# Mutating an antibody against a cohesin domain-containing protein

The target is a cohesin domain-containing protein from Microbacteriaceae.

Target sequence: MYGVPVDIDLSFLLDRRLESVSFGQFQLQLRFDERVRLSIESVYRIDKAGSVLVYDETPAGAADVVALLSMNVTNAYRLSKDAIRIEFGDSRALEAVDDSVQYESFQIWNGDAIIVV

Starting antibody Fv (each chain numbered sequentially; H: heavy, L: light; target residues unprefixed): VH: QVQLQQSGPGLVKPSQTLSLTCGISGDSIGNRLNVWNWLRQSPSRGLEWLGRTRGLGPEGNDYAVSMKSRITINPDTSRNQFSLQLNSVTPEDTAVYYCARDTIGTRSGAADAFDVWGRGTLVTVSS VL: QSVLTQPPSASGTPGQRVTISCSGSSSNIGLVVVNWYQQVPGKPPKLLIYYTSLRPSGVSDRFSGSKSGTSASLAISGLQSEDEADYYCEAFDNSLDGRVFGGGTKLTVL

The two are predicted to dock like this:
Amino acid sequence: MYGVPVDIDLSFLLDRRLESVSFGQFQLQLRFDERVRLSIESVYRIDKAGSVLVYDETPAGAADVVALLSMNVTNAYRLSKDAIRIEFGDSRALEAVDDSVQYESFQIWNGDAIIVV
Amino acid sequence: QVQLQQSGPGLVKPSQTLSLTCGISGDSIGNRLNVWNWLRQSPSRGLEWLGRTRGLGPEGNDYAVSMKSRITINPDTSRNQFSLQLNSVTPEDTAVYYCARDTIGTRSGAADAFDVWGRGTLVTVSS
Amino acid sequence: QSVLTQPPSASGTPGQRVTISCSGSSSNIGLVVVNWYQQVPGKPPKLLIYYTSLRPSGVSDRFSGSKSGTSASLAISGLQSEDEADYYCEAFDNSLDGRVFGGGTKLTVL
């Protein structure tokens, strides 16, 4: 099966603060808790109050992702067959996008539970 | 600039298979930032999304729940085109059929929307 | 009929502001973004608004979109005769796991 699971439950992200971001050559990691993380290996989008910016190279959006540090998650949900959306304060959001059927695009950890997309 | 060129017969008999082709110019069907769709429009049902392909084989195909039992979309990378097959048609399948691009990129200033459309092909299902 | 509900028609005179509504549910508009398309007779739909309120390049700023709750609205200010067309809303529906459209609104410019 590929794509974002129809029954995905992202409610465990609500009210968590984005504590750190890490950029590797091919991976962006967002840590909300020692055991709660989002790892992005492909396309992500940043919604900046009336503008949607698409990044298909991990370090290209670094300034926009770093701007989310210390913000609390206000909502998180399945946006489409291919994407999840995580909303922060100040009308900002981050979207992780599944753009491949053969390779993982992003993963979400909630303790021992892993969602691989 | 991406353009979509549709072709296929405009008349199909009931119980037969409807077949249409959409050619792509100005982009590759395998571009991972784009998803290639079929839609249709009729007076009785309005606009309907039928299904999509990511252009890399059947694993990337998705179909509307109402169409899954009858529909196949086939990408063809060598011809840079994708096709629609709809089996066992009835007069209720009479519609203008469109192919359309849905993009996750910034090229057109759009995301998760049908930003390029073919001109449409009227298909009449009638004996 | 259509998953999203639009009035079948709307009208205005040149220079007026007209709004077209699109009513959905918690599985679509109440959760996700809304797109709008303009269709001139004899032509395919054209993307007018995406992400609820954003305009693609080349679309006049007389067109604006918004949503509240499970409803979305397209507004056209400074109405012109070339705005006479059919208008469709569209959104992803999580229950159907697919894209859904409104029934369309025929806008007449008097």

All structures and effects here are predictions, and none rests on a binding measurement.

## Trial 1

H:Asp112, in CDR-H3, forms a salt bridge with the target's Arg45. What does the mutation H:Asp112 to Phe do?

Result: Predicted affinity falls, so the starting design remains the template for further mutations. The ring only grazes Leu79 and Ser80, which probably cannot repay the lost charge pair.

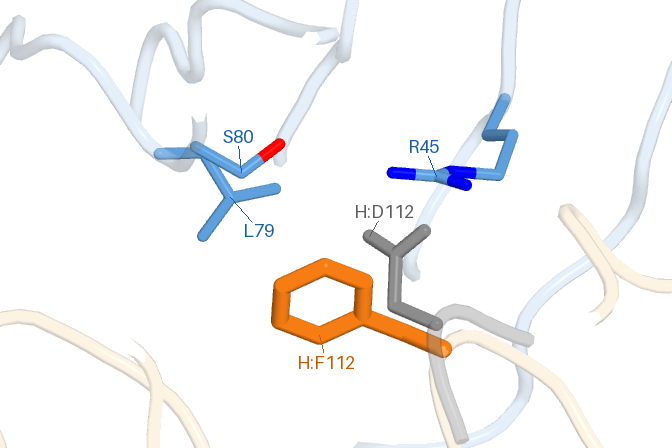
H:Asp112 to Phe near Arg45, Leu79 and Ser80, with the old side chain gray, the new one orange and target residues blue. Only one of the repeated predictions is pictured each time, with dashes for its possible hydrogen bonds; the discussion ignores those that don't recur across predictions.

## Trial 2

L:Val33, in CDR-L1, has no lasting contact with the target. How does L:Val33 to Pro fare?

Result: The mutation is predicted to boost binding and enters the template. The proline rests against Leu79, and L:Asn94 settles against Arg78. Proline restricts the backbone, so it may help by steadying the loop as well as by touching the leucine.

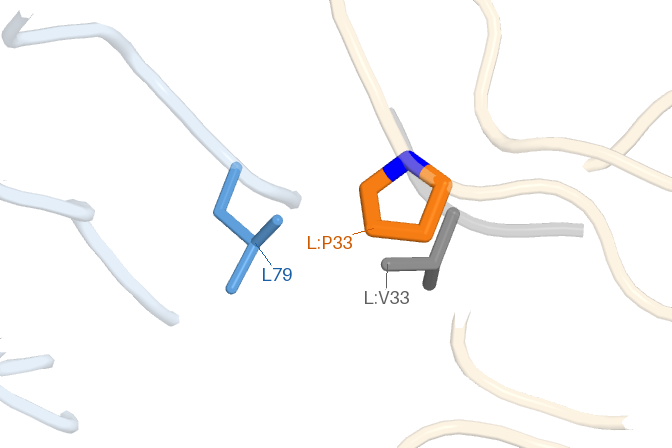
L:Val33 to Pro, shown with Leu79.

## Trial 3

H:Ala111, in CDR-H3, makes no consistent target contact. What follows from H:Ala111 to Phe?

Result: This variant is expected to be a stronger binder and becomes the template. The ring lies against Arg45, Val52 and Val54, probably covering nonpolar strand surface that alanine cannot reach. Nearby, L:Tyr51 trades its hydrogen bond to Arg45 for bonds to Asp47 and Arg85.

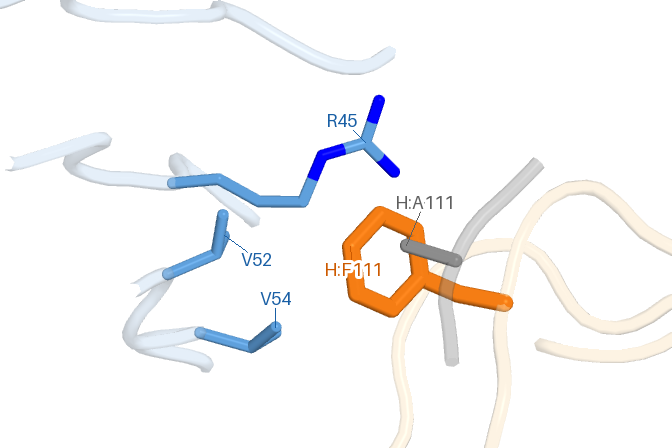
H:Ala111 to Phe, shown with Arg45, Val52 and Val54.

## Trial 4

H:Arg32 forms a salt bridge with Asp99, while H:Arg54 forms one with Asp82, bonds to the Asp98 backbone and touches Tyr2, Asp99 and Val101. In CDR-L2, L:Tyr51 hydrogen-bonds to Asp47, Arg85 and Glu95, and both it and L:Leu54 lean on Val52. What is the joint effect of H:Arg32 to Lys, H:Arg54 to Met, L:Tyr51 to Arg and L:Leu54 to Tyr?

Result: The set is predicted to diminish binding and is dropped. H:Lys32 hardly reaches Asp99, and H:Met54 touches Asp99 and Val101 but loses the polar bonds. L:Arg51 pairs with Asp47 and Glu95, yet sits near the like charges of Arg45 and Arg85. L:Tyr54 bonds to the Gly50 backbone. Lost salt bridges and repulsion are both plausible costs, but no single mutation can be blamed.

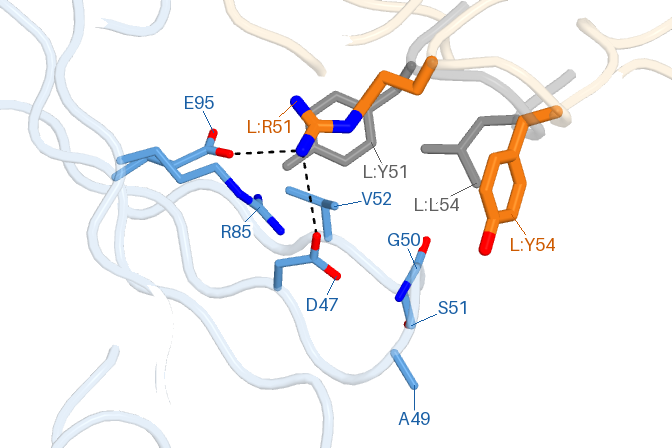
L:Tyr51 to Arg and L:Leu54 to Tyr, shown with Asp47, Gly50, Val52, Arg85 and Glu95.

## Trial 5

L:Asp97, in CDR-L3, forms salt bridges with Arg78 and Lys81, and its backbone hydrogen-bonds to Lys81. How does the complex respond to L:Asp97 to Pro?

Result: Predicted affinity falls sharply, and the template is unchanged. The antibody shifts on the target, leaving the proline against Val6. With neither a negative charge nor a backbone NH, proline probably removes an anchor, and it may also distort the loop.

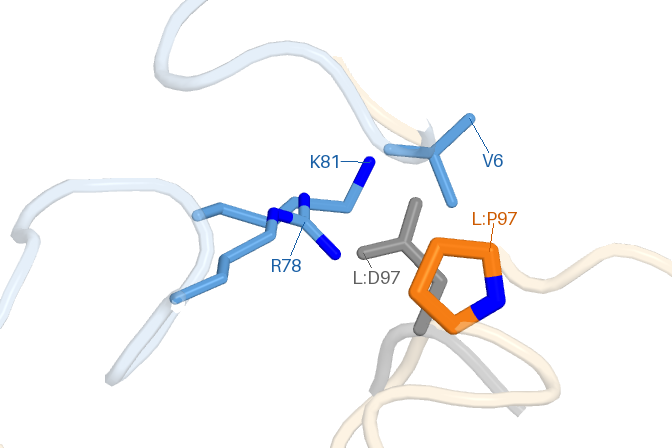
L:Asp97 to Pro, shown with Val6, Arg78 and Lys81.

## Trial 6

H:Asp112 still pairs with Arg45 in the template. What happens with H:Asp112 to Tyr?

Result: The variant is expected to be a weaker binder, so aspartate stays. Tyrosine touches Leu79 and hydrogen-bonds to its backbone, but the salt bridge goes, as do the contacts of H:Phe111 with Val54 and L:Tyr51 with Asp47. Both aromatic replacements suggest that charge matters more here than bulk.

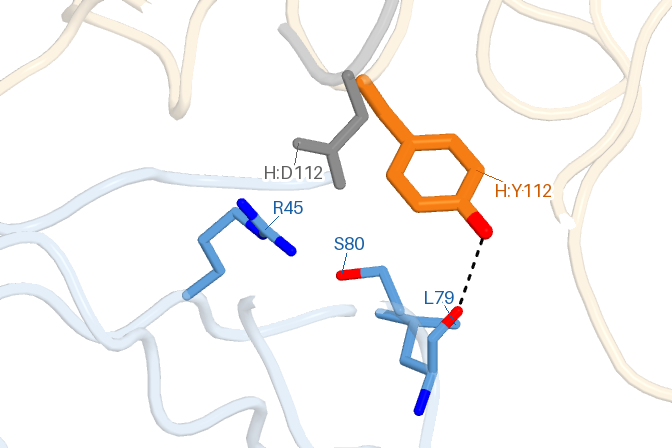
H:Asp112 to Tyr, shown with Arg45, Leu79 and Ser80.

## Trial 7

H:Arg32 pairs with Asp99, and H:Arg52 pairs with Asp82 while contacting Tyr2 and Lys81. H:Thr106 skims Val54, and L:Tyr51 engages Asp47, Val52, Arg85 and Glu95. What comes of combining H:Arg32 to Phe, H:Arg52 to Lys, H:Thr106 to Val and L:Tyr51 to Val?

Result: The combination is predicted to diminish binding greatly and is discarded. The antibody can no longer be placed reliably, so its new contacts are unknown. Stripping polar groups from separate parts of the interface may be responsible, though the mutations cannot be judged individually.

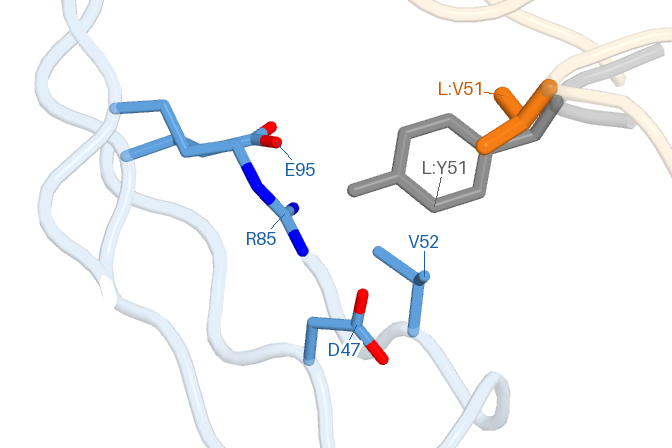
L:Tyr51 to Val, shown with Asp47, Val52, Arg85 and Glu95.

## Trial 8

H:Val35 has no regular target contact, while H:Ile104 touches Val97 and Asp99 and bonds through its backbone to Arg45. L:Leu31 lies against Tyr77 and makes a backbone hydrogen bond to it, and L:Phe92 covers Leu79, Ser80 and Lys81. What do H:Val35 to Ile, H:Ile104 to Leu, L:Leu31 to Arg and L:Phe92 to Tyr do together?

Result: Predicted affinity rises, and all four join the template. H:Ile35 brushes Asp82, and H:Leu104 adds Asp82 to the isoleucine's contacts. L:Arg31 holds on to Tyr77 and bonds to the Arg78 backbone, while L:Tyr92 rests on Ser80 and bonds to the Lys81 backbone. L:Asn94 moves its backbone-directed bond from Arg78 to Leu79, and L:Asp97 lets go of Lys81. The new hydrogen bonds to the target's backbone may explain the gain, but the credit belongs to the group.

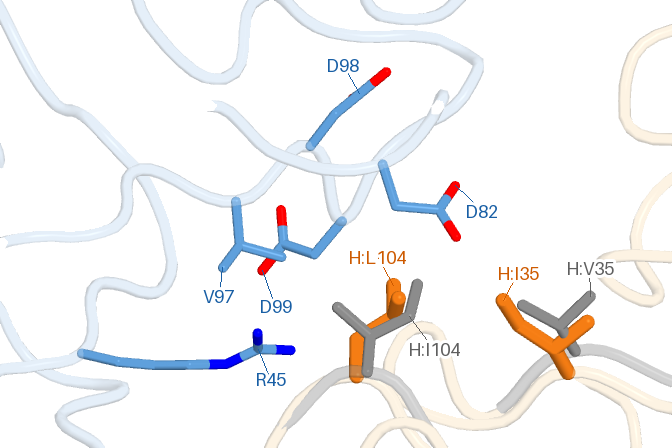
H:Ile104 to Leu and H:Val35 to Ile, shown with Arg45, Asp82, Val97, Asp98 and Asp99.

## Trial 9

L:Tyr92, in CDR-L3, lies against Ser80 and bonds to the Lys81 backbone. How does L:Tyr92 to Ser compare?

Result: This mutation is predicted to diminish binding, and tyrosine is retained. Serine makes only faint contact with Leu79 and Ser80, and L:Leu54 loses Val52. A hydroxyl alone seems insufficient without the ring to fill the space and carry it to Lys81.

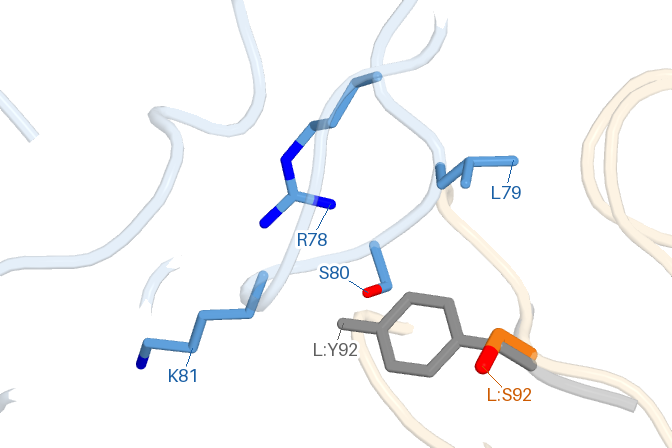
L:Tyr92 to Ser, shown with Arg78, Leu79, Ser80 and Lys81.

## Trial 10

H:Asn61, in CDR-H2, lightly brushes Tyr2. What is the effect of H:Asn61 to Thr?

Result: Predicted affinity is about the same, and the template keeps asparagine. Threonine makes no lasting target contact, which suggests that the touch on Tyr2 contributes little.

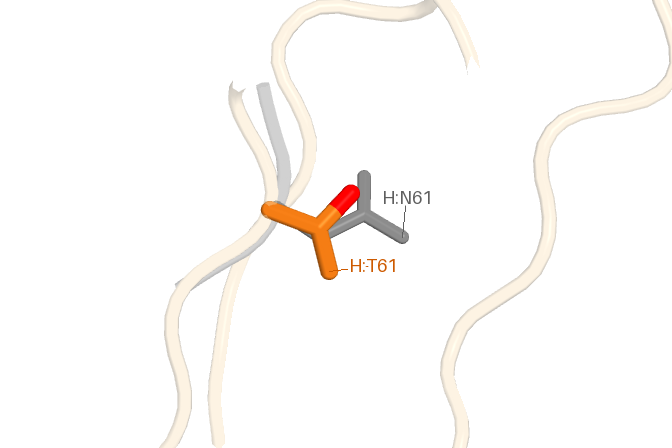
H:Asn61 to Thr, with no target residue near enough to draw.

## Trial 11

L:Tyr51 sits against Val52 and hydrogen-bonds to Asp47, Arg85 and Glu95. What does L:Tyr51 to Asn do on its own?

Result: A weaker binder is expected, so the template stands. Asparagine only grazes Val52 and makes none of those bonds. It is probably too short, whereas tyrosine can cover the valine and offer a neutral hydroxyl to acids and a base alike. The trials containing arginine or valine here fit that reading.

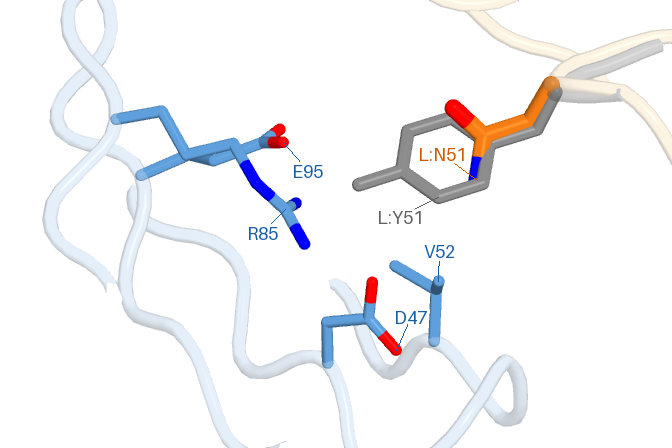
L:Tyr51 to Asn, shown with Asp47, Val52, Arg85 and Glu95.

## Trial 12

H:Ile35 skims Asp82, and H:Phe111 covers Arg45, Val52 and Val54. L:Asn94 hydrogen-bonds to Arg78 and the Leu79 backbone, and L:Asp97 forms a salt bridge with Arg78. What follows from H:Ile35 to Leu, H:Phe111 to Thr, L:Asn94 to Ile and L:Asp97 to Asn?

Result: Predicted affinity falls steeply, and none is kept. H:Leu35 still skims Asp82, but H:Thr111 reaches only Arg45. L:Ile94 exchanges its hydrogen bonds for contact with Tyr77, and L:Asn97 holds Arg78 by a hydrogen bond without the charge pairing. Uncovering the valines and loosening the grip on Arg78 could both contribute, in unknown shares.

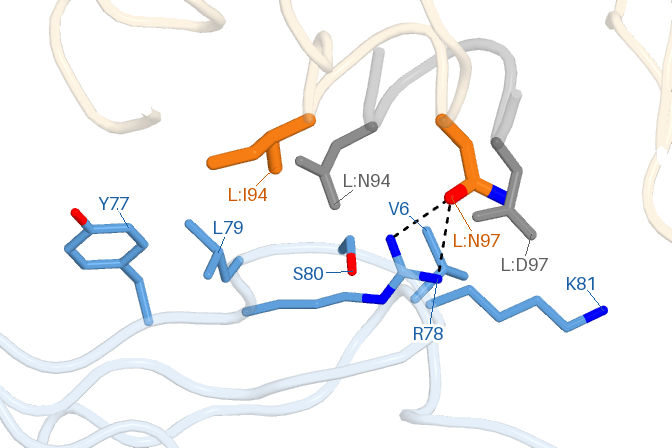
L:Asn94 to Ile and L:Asp97 to Asn, shown with Val6, Tyr77, Arg78, Leu79, Ser80 and Lys81.

## Trial 13

H:Phe111 lies across Arg45, Val52 and Val54. How does H:Phe111 to Ile fare?

Result: The variant is expected to bind about equally well, and phenylalanine stays. Isoleucine reaches the same residues, although L:Tyr51 loses Asp47 and some contact with Glu95. Taken with the alanine and threonine variants, this suggests a need for nonpolar bulk, which does not have to be aromatic.

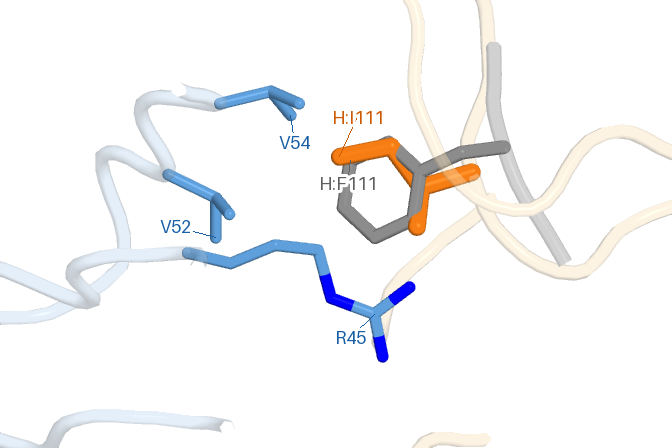
H:Phe111 to Ile, shown with Arg45, Val52 and Val54.

## Trial 14

H:Arg107, in CDR-H3, makes glancing contact with Val54, Asp56 and Ala60. What happens with H:Arg107 to Met?

Result: Predicted affinity hardly changes, and arginine remains in the template. Methionine just brushes Val54 and Tyr55. The arginine forms no salt bridge with Asp56, which probably explains why its charge is dispensable.

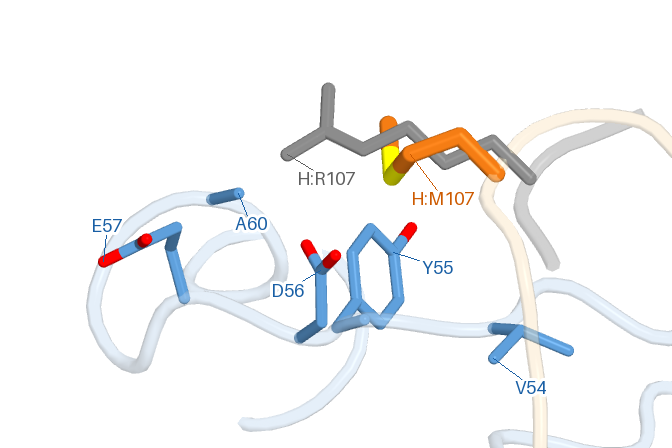
H:Arg107 to Met, shown with Val54, Tyr55, Asp56, Glu57 and Ala60.

## Trial 15

H:Thr106 grazes Val54 and L:Val32 rests on Leu79, while H:Ala110 and L:Thr52 have no regular target contact. What is the combined effect of H:Thr106 to Gly, H:Ala110 to Pro, L:Val32 to Ser and L:Thr52 to Asn?

Result: Binding is predicted to stay much the same, and the set is not adopted. H:Gly106 still grazes Val54, and H:Pro110 and L:Asn52 stay clear of the target. L:Ser32 bonds to the Leu79 backbone, and L:Pro33 regains a contact with Leu79 that has lapsed in the template. These may offset the loss of valine, though other opposing effects could be hidden.

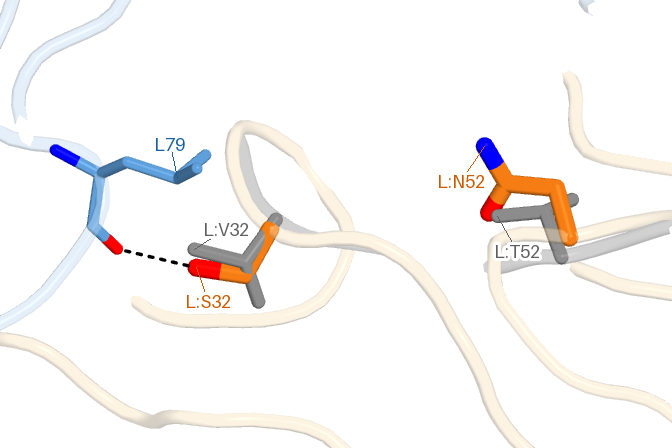
L:Val32 to Ser and L:Thr52 to Asn, shown with Leu79.

## What this target wants from a binder

The best design is the template from trial 8, which is expected to be a far stronger binder than the start. It carries H:Val35 to Ile, H:Ile104 to Leu, H:Ala111 to Phe, L:Leu31 to Arg, L:Val33 to Pro and L:Phe92 to Tyr.

Final sequence: VH: QVQLQQSGPGLVKPSQTLSLTCGISGDSIGNRLNIWNWLRQSPSRGLEWLGRTRGLGPEGNDYAVSMKSRITINPDTSRNQFSLQLNSVTPEDTAVYYCARDTLGTRSGAFDAFDVWGRGTLVTVSS VL: QSVLTQPPSASGTPGQRVTISCSGSSSNIGRVPVNWYQQVPGKPPKLLIYYTSLRPSGVSDRFSGSKSGTSASLAISGLQSEDEADYYCEAYDNSLDGRVFGGGTKLTVL

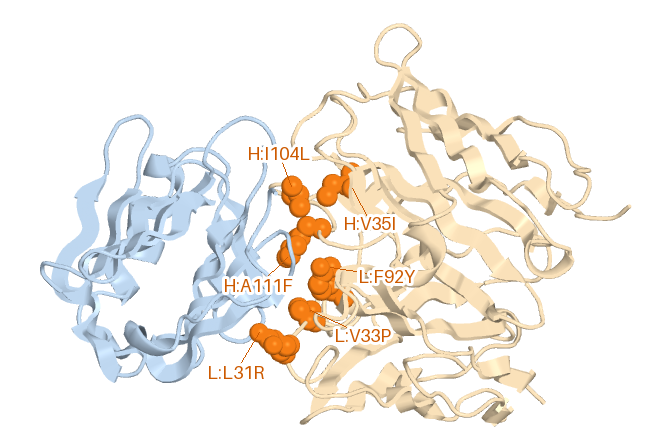
The whole final complex, with the target pale blue, the antibody pale orange and side chains that differ from the start as orange spheres.

On the target's strand surface, the predictions favor an acid at H:112 for Arg45, a large nonpolar residue such as Phe or Ile at H:111 over Val52 and Val54, and Tyr at L:51 among Asp47, Arg85 and Glu95. Along Tyr77 to Lys81, they favor Asp at L:97, Tyr over Ser at L:92, and Pro over Val at L:33.

Other preferences rest only on combined mutations. These include hydrogen bonding from L:Arg31 and L:Asn94, Leu at H:104 against Val97, and arginines at H:32, H:52 and H:54 facing Asp82 and Asp99.

The predictions argue against trading salt bridges for rings, placing proline at L:97, and shrinking the side chains at L:51, L:92 or H:111 to small polar ones. Marginal positions such as H:61 and H:107 tolerate the changes tried, with no predicted gain.